# Recognition of a DUF1211 domain by a helical minibinder

A surface made largely of methionine and aliphatic side chains poses a problem of shape, since it offers few directional bonds to hold a partner in register. The site on this DUF1211 domain-containing protein from Verrucomicrobiota was such a surface: a long, mostly nonpolar helical face, with a proline-containing loop at one end and charged residues at the other. A 91-residue minibinder lay against it with two helices.

Target sequence: MSDQNDKPLVSKAGIGFDLVLASLFFLFMREVLAGHVPSEDPTAITVVSTMSSIAMTGIFWIATNMLRVTWVDYSRNRDRK

Starting binder sequence: SKLRKKIIKLQKINFKLLKKLIKKAIKLFKAFPTFKKLAEEVGVEDVEEELFITAFSMNFDIFIDIGKAAKVLMELQELLEEEAAAEEEDN

Folding the sequences together gives this model.
Amino acid sequence: MSDQNDKPLVSKAGIGFDLVLASLFFLFMREVLAGHVPSEDPTAITVVSTMSSIAMTGIFWIATNMLRVTWVDYSRNRDRK
Amino acid sequence: SKLRKKIIKLQKINFKLLKKLIKKAIKLFKAFPTFKKLAEEVGVEDVEEELFITAFSMNFDIFIDIGKAAKVLMELQELLEEEAAAEEEDN
């Protein structure tokens, strides 16, 4: 059993998982936002929806990483006490 | 300890930044339906330029705040790893 519990806050598996989730969120949000762009120009729809989806994906990334960091800190502090 | 106090301070700052980001994301998302309704009433051409300007401005503002939150998050991660390393040495 090679489950060393040396869980650094940043790991290769965690980074990969974050990238997969972020990619899925980006694609989903872009499709949702594209339906709300009031334009008939495909280029305008793509630019506005993609730009907005990137911003929302960035917020998603921040939120997931903050939750992970908080969870790790909570677990470490619980064990100290 | 000094390190623990700094970590708690950064955690508070990071959550405050996240709340600000979420509020701005909701505002951005709500702007699209508003422009869509207006375009149905007065015509797409009359609102398209304002949509572009508003979307760009709101997204740029969000990108700046994302950068601030990412910087704080990276520093927090470094301090937590530093704290963990110090505790292992103490054993």

Nothing here was measured: the structures were predicted, and each effect on binding was a computational judgment of the modelled interface. Every design was made from, and compared with, the best binder up to that point, called the reference. Mutations always refer to the binder.

## Design 1

Per the model, F15I with E48Q probably left recognition of the target intact. In helix 1, F15 had touched the target's M66 and T70, and isoleucine kept only M66. In helix 2, E48 had hydrogen-bonded to the target's S39 while lying near the like-charged D41. Glutamine removed both the bond and the repulsion, which may have cancelled out. The starting binder remained the reference.

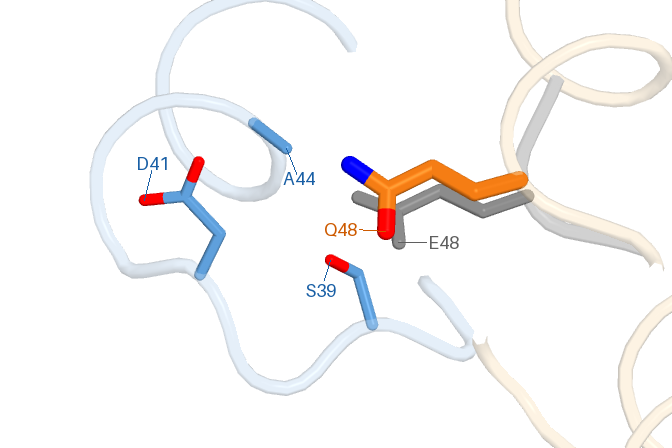
E48Q near target residues S39, D41 and A44, with the old side chain gray, the new one orange and the target's residues blue. Dashes in these pictures mark polar contacts in a single prediction; a bond that most other predictions lack is treated as absent in the text.

## Design 2

F32L and K36R were assessed together, and the predicted verdict was neutral. The ring of F32, in helix 1, had spanned the target's L33, H36, V37 and V48, whereas leucine held only V48. Nearby, arginine rested against the target's P38 and hydrogen-bonded to its backbone, where lysine had only grazed it. One change may have offset the other, and neither was kept.

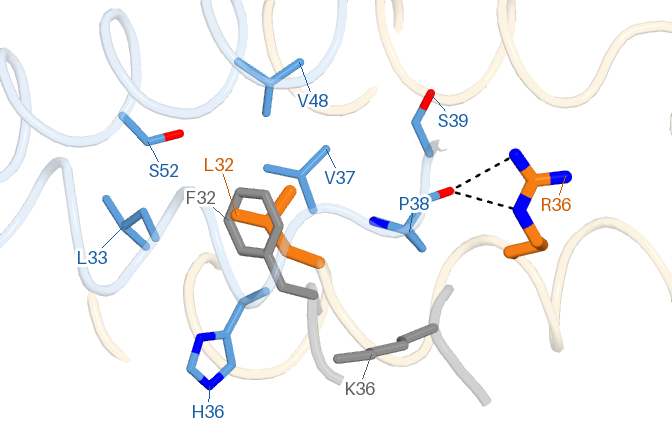
F32L and K36R with target residues L33, H36, V37, P38 and V48.

## Design 3

Predicted binding by the N14I, P33N variant surpassed that of the reference. Position 14 of helix 1 met the target's M66 before and after, but isoleucine offered that methionine a hydrocarbon surface in place of a polar amide. N33 brushed the target's H36, while proline had had no lasting partner. Elsewhere, F32 lost the target's H36, and L73 lost M66 and V69.

A better nonpolar match at position 14 was a plausible cause, as was removing a proline from the helix. Both mutations were carried forward.

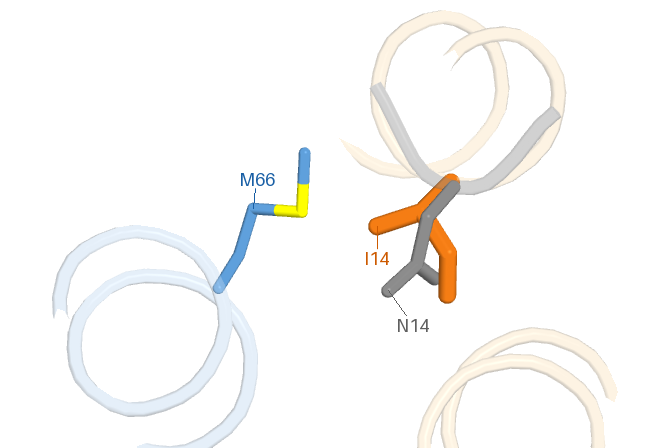
N14I beside the target's M66.

## Design 4

Carrying L21I, L73N and E87A, the binder was predicted to bind less well than the reference. Position 21 still met the target's I59. In helix 2, however, L73 had rested against the target's N65, and asparagine only skimmed N65 and V69. Alanine at 87 gave up a salt bridge to the target's R80, and the binder's I62 lost the target's A55. Thinner packing, the missing ion pair or both could have been responsible. The set was discarded.

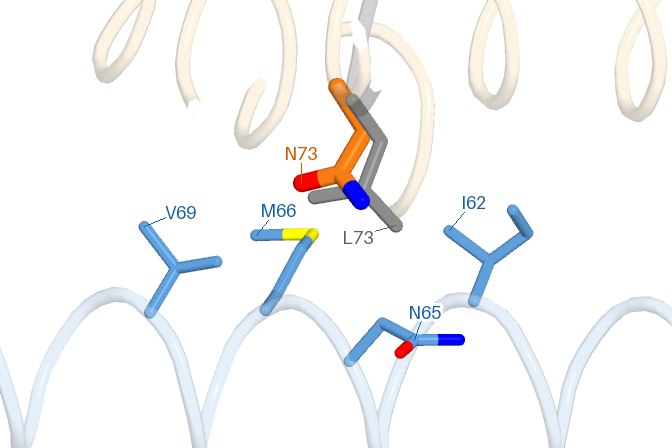
L73N among target residues I62, N65, M66 and V69.

## Design 5

The model indicated that F32L with L80M probably enhanced recognition. Near the end of helix 2, L80 had touched the target's D73. The longer, flexible methionine also reached V69 and V72, and the backbone hydrogen bond to the target's R76 survived. Leucine at 32 again made less contact than phenylalanine.

Since F32L had brought no gain in design 2, the added reach of M80 was the likelier explanation, although the differing backgrounds left this unproven. The pair entered the reference.

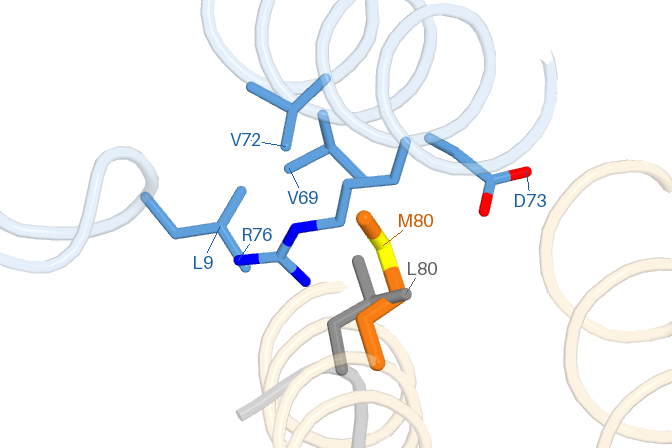
L80M with target residues L9, V69, V72, D73 and R76.

## Design 6

For N59S with A70M, both in helix 2, the computed verdict was neutral. N59 had lain against the target's M51 and S52 and hydrogen-bonded to S52, while serine retained only M51. Methionine at 70 extended to the target's W61 and I62, and the binder's L28 gained M56. Either the hydrogen bond was dispensable or the new packing paid for its loss. The reference stood.

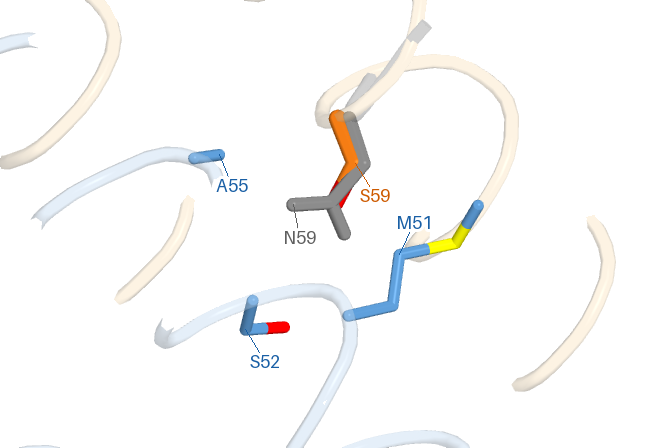
N59S facing target residues M51, S52 and A55.

## Design 7

Modelled binding by the A69V, L76K variant trailed that of the reference. Both helix 2 positions kept their target partners, I62 for position 69 and V69 for position 76. The binder's I66 gained the target's I62, but Q11 lost its hydrogen bond to the target's D73. Lysine may have brought charge too close to a nonpolar patch, or the β-branched valine may have suited the helix less well than alanine. Neither was adopted.

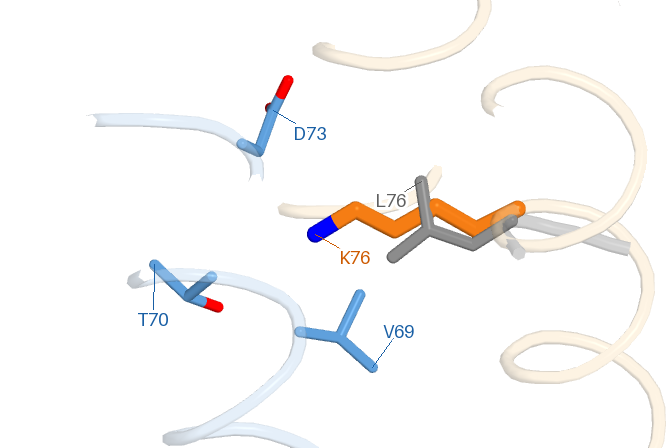
L76K near target residues V69, T70 and D73.

## Design 8

With I22A, F35W and L73I, the binder was impaired in predicted binding. In helix 1, alanine at 22 gave up a marginal contact with the target's I59, and tryptophan at 35 engaged the target's P38 no more closely than phenylalanine had. Position 73 shifted from the target's N65 and M66 to I62 and N65.

Elsewhere, V44 lost the target's P38, while L18 gained its I62 and both E83 and E87 settled against its R80. These mixed changes did not explain the decline, and the mutations were dropped.

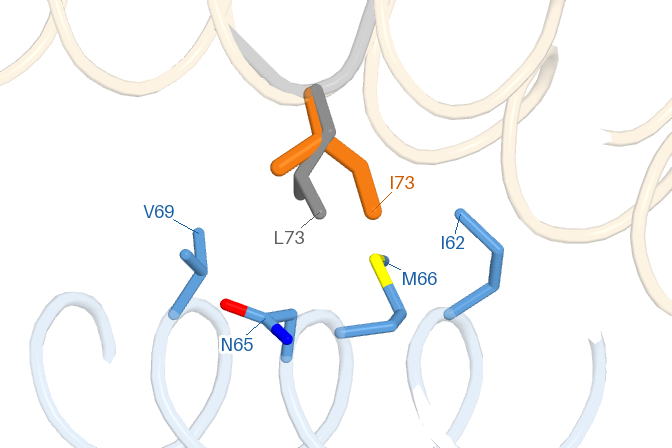
L73I among target residues I62, N65, M66 and V69.

## Design 9

According to the model, A25G, F35L and A70Q together probably enhanced recognition. Glycine loosened the contact between position 25 of helix 1 and the target's M56, which the binder's L28 picked up. Position 35 stayed at the fringe of the target's P38, and glutamine at 70 lay against the target's I62, which alanine had hardly reached.

The binder's V44 and V47 gained the target's E40 and P38, respectively, while E48 lost its bond to S39 and I66 lost I59. Smaller side chains may have let the helices settle differently, but no single mutation could be credited. All three joined the reference.

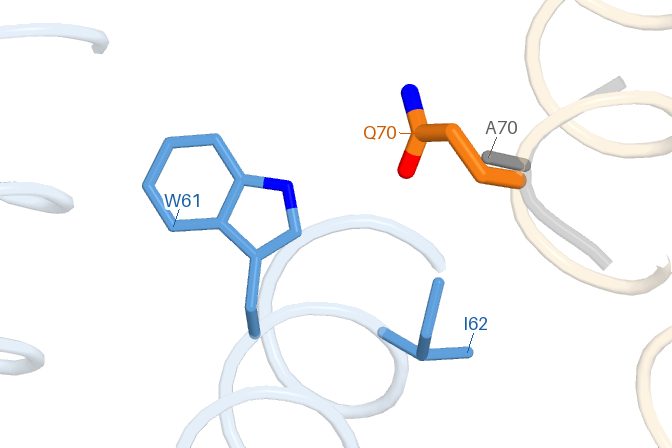
A70Q beside target residues W61 and I62.

## Design 10

K5Q and V44P drew a neutral verdict in the prediction. Position 5 made no lasting target contact in either form. V44, early in helix 2, had covered the target's P38, S39 and E40. Proline kept only E40, and the binder's V47 also lost P38. These loop contacts appeared to matter little, and the reference was unchanged.

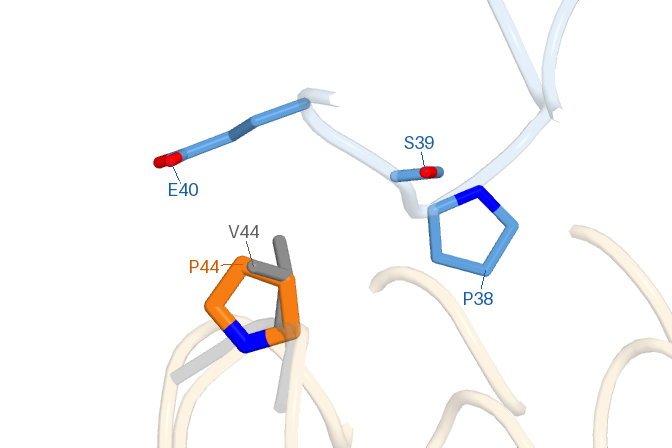
V44P at the target loop of P38, S39 and E40.

## Design 11

Expected binding by the L51F, E87D variant fell below that of the reference. L51, in helix 2, had nestled among the target's V37, P38 and V48, and phenylalanine added H36. Aspartate at 87 preserved the salt bridge to the target's R80.

The binder's A39 gained the target's P38 and E48 regained its bond to S39, but L28 lost S52 and V44 lost S39 and E40. The larger ring may have displaced its neighbours, though a cost from the shorter acid could not be excluded. Both were rejected.

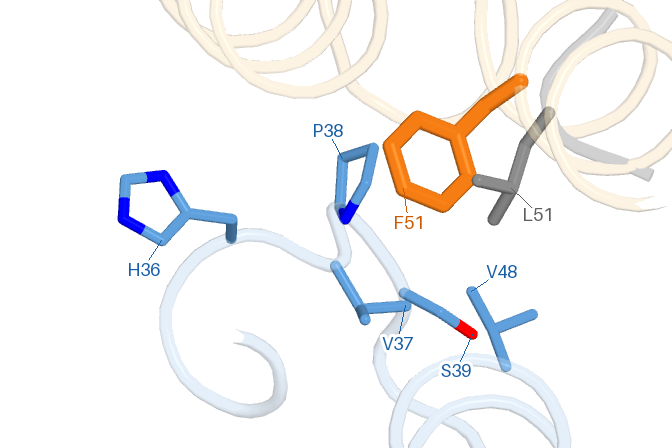
L51F among target residues H36, V37, P38, S39 and V48.

## Design 12

Bearing L35V and N59H, the binder was severely impaired in predicted binding. Locally, the changes looked favorable: valine made closer contact with the target's P38, and histidine kept the interactions of N59 while adding a hydrogen bond to the backbone of the target's S52. Yet V44 and V47 lost the target's P38, and F63 lost its M51.

Because serine had been tolerated at 59, a reasonable inference was that the imidazole was too bulky for the middle of the interface. L35V may also have contributed, and neither was retained.

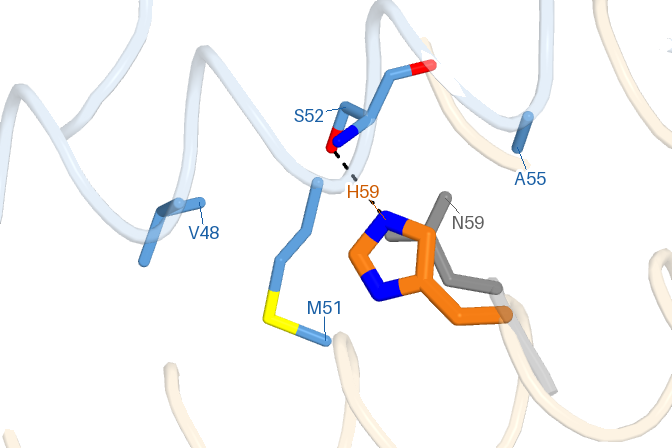
N59H facing target residues V48, M51, S52 and A55.

## Design 13

Per the model, G25R with L76S probably impaired recognition greatly. Arginine pressed against the target's M56 and I59, placing a large charged group on a nonpolar surface. Serine at 76 all but lost the target's V69. The binder's F63 and Q70 also parted from the target's M51 and I62, respectively, although the like charges of binder R4 and target R80 separated.

Crowding at 25 and a gap at 76 were both credible causes. As in design 7, a polar replacement for L76 accompanied a decline. The pair was discarded.

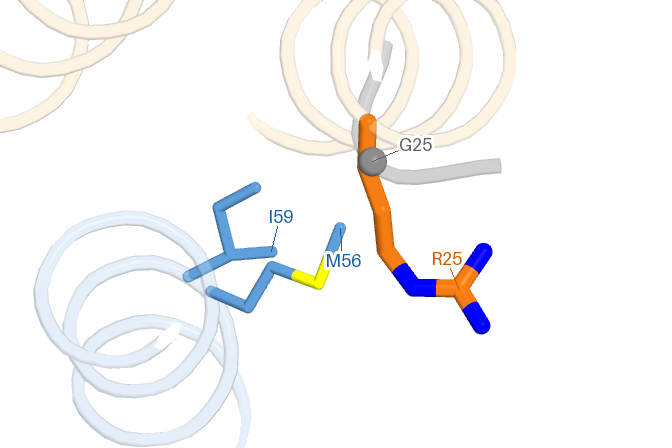
G25R beside target residues M56 and I59.

## Design 14

L18I and F56Y were assessed as a pair, with a neutral computed verdict. Position 18 of helix 1 kept the target's M66 and exchanged A63 for I62. Tyrosine at 56 kept the target's M51 but lost V47, while the binder's L76 gained M66. These conservative changes seemed merely to redistribute nonpolar contact, and the reference stayed in place.

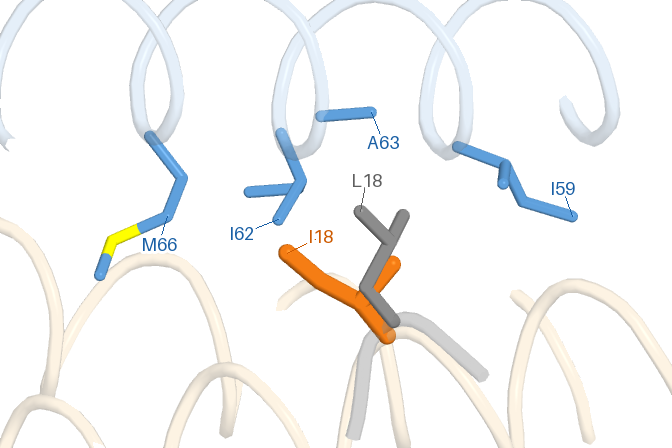
L18I among target residues I59, I62, A63 and M66.

## Design 15

Predicted binding by the Q11L, K30E, V44P variant resembled that of the reference. Leucine at 11, in helix 1, could not hydrogen-bond to the target's D73 as glutamine had. The charge reversal at 30 lay away from the target, and P44 again held only the target's E40. The Q11 bond thus seemed dispensable, making its loss a less likely cause of the decline in design 7. None of the mutations was kept.

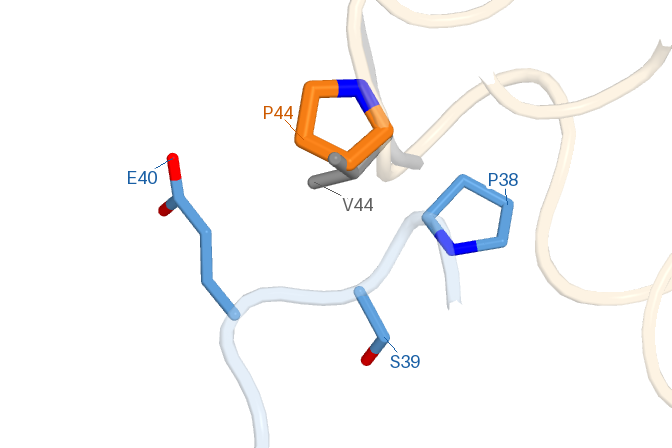
V44P alongside target residues P38, S39 and E40.

## Design 16

Carrying N33D, L35I and E78A, the binder was essentially unchanged in predicted binding. In the reference, N33 lay against the target's H36 and hydrogen-bonded to it, and aspartate did the same. Isoleucine at 35 met the target's P38 as the binder's V47 lost it, and position 78 had no steady partner. Tolerance of this β-branched residue at 35 cast further suspicion on N59H in design 12. The reference was retained.

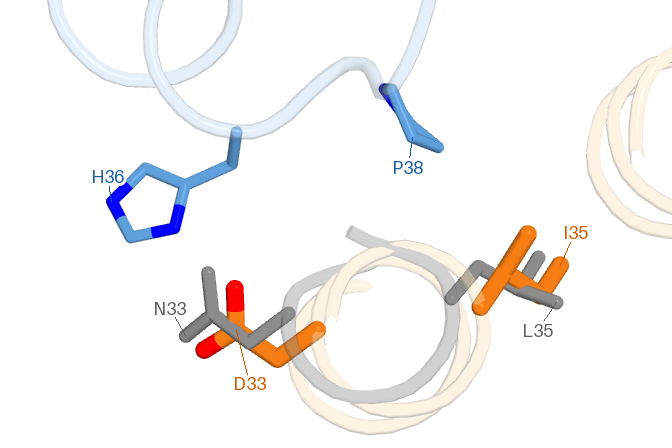
N33D and L35I with target residues H36 and P38.

## What the predictions favor

Design 9 was the best overall, combining N14I, A25G, F32L, P33N, F35L, A70Q and L80M. Its predicted binding was far better than that of the starting binder, and its interface was modelled with confidence.

Final binder sequence: SKLRKKIIKLQKIIFKLLKKLIKKGIKLFKALNTLKKLAEEVGVEDVEEELFITAFSMNFDIFIDIGKAQKVLMELQELMEEEAAAEEEDN

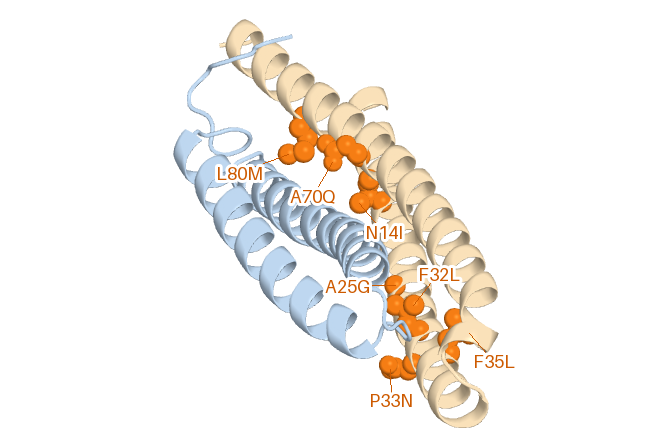
The whole final complex, with the target pale blue, the binder pale orange and side chains that differ from the start as orange spheres.

Mutations always came in groups, so preferences at single positions remained inferences. The predictions favored a long strip of nonpolar side chains. In helix 1, I14, F15 and L18 covered the target's M66, L21 met I59, L28 met M56, and F29 met V32 and L33. In helix 2, L51 and F52 gathered around the target's V48, F56 and F63 flanked M51, I62 and I66 met A55, and L73, L76 and M80 converged on V69.

Within this strip, the predictions favored a very small residue at 25, asparagine or serine at 59, leucine at 51, 73 and 76, and methionine at 80. At the edges, they accepted asparagine or aspartate at 33 to bond with the target's H36 and glutamine at 70 against its I62. They also favored keeping glutamate at 87 opposite the target's R80, while positions 11, 44 and 48 were forgiving.

The changes to avoid, on these predictions, were added bulk at 25, 51 or 59 and polar replacements at 73 or 76. An extra local contact or hydrogen bond was no assurance of better predicted binding when packing was lost elsewhere along the helices.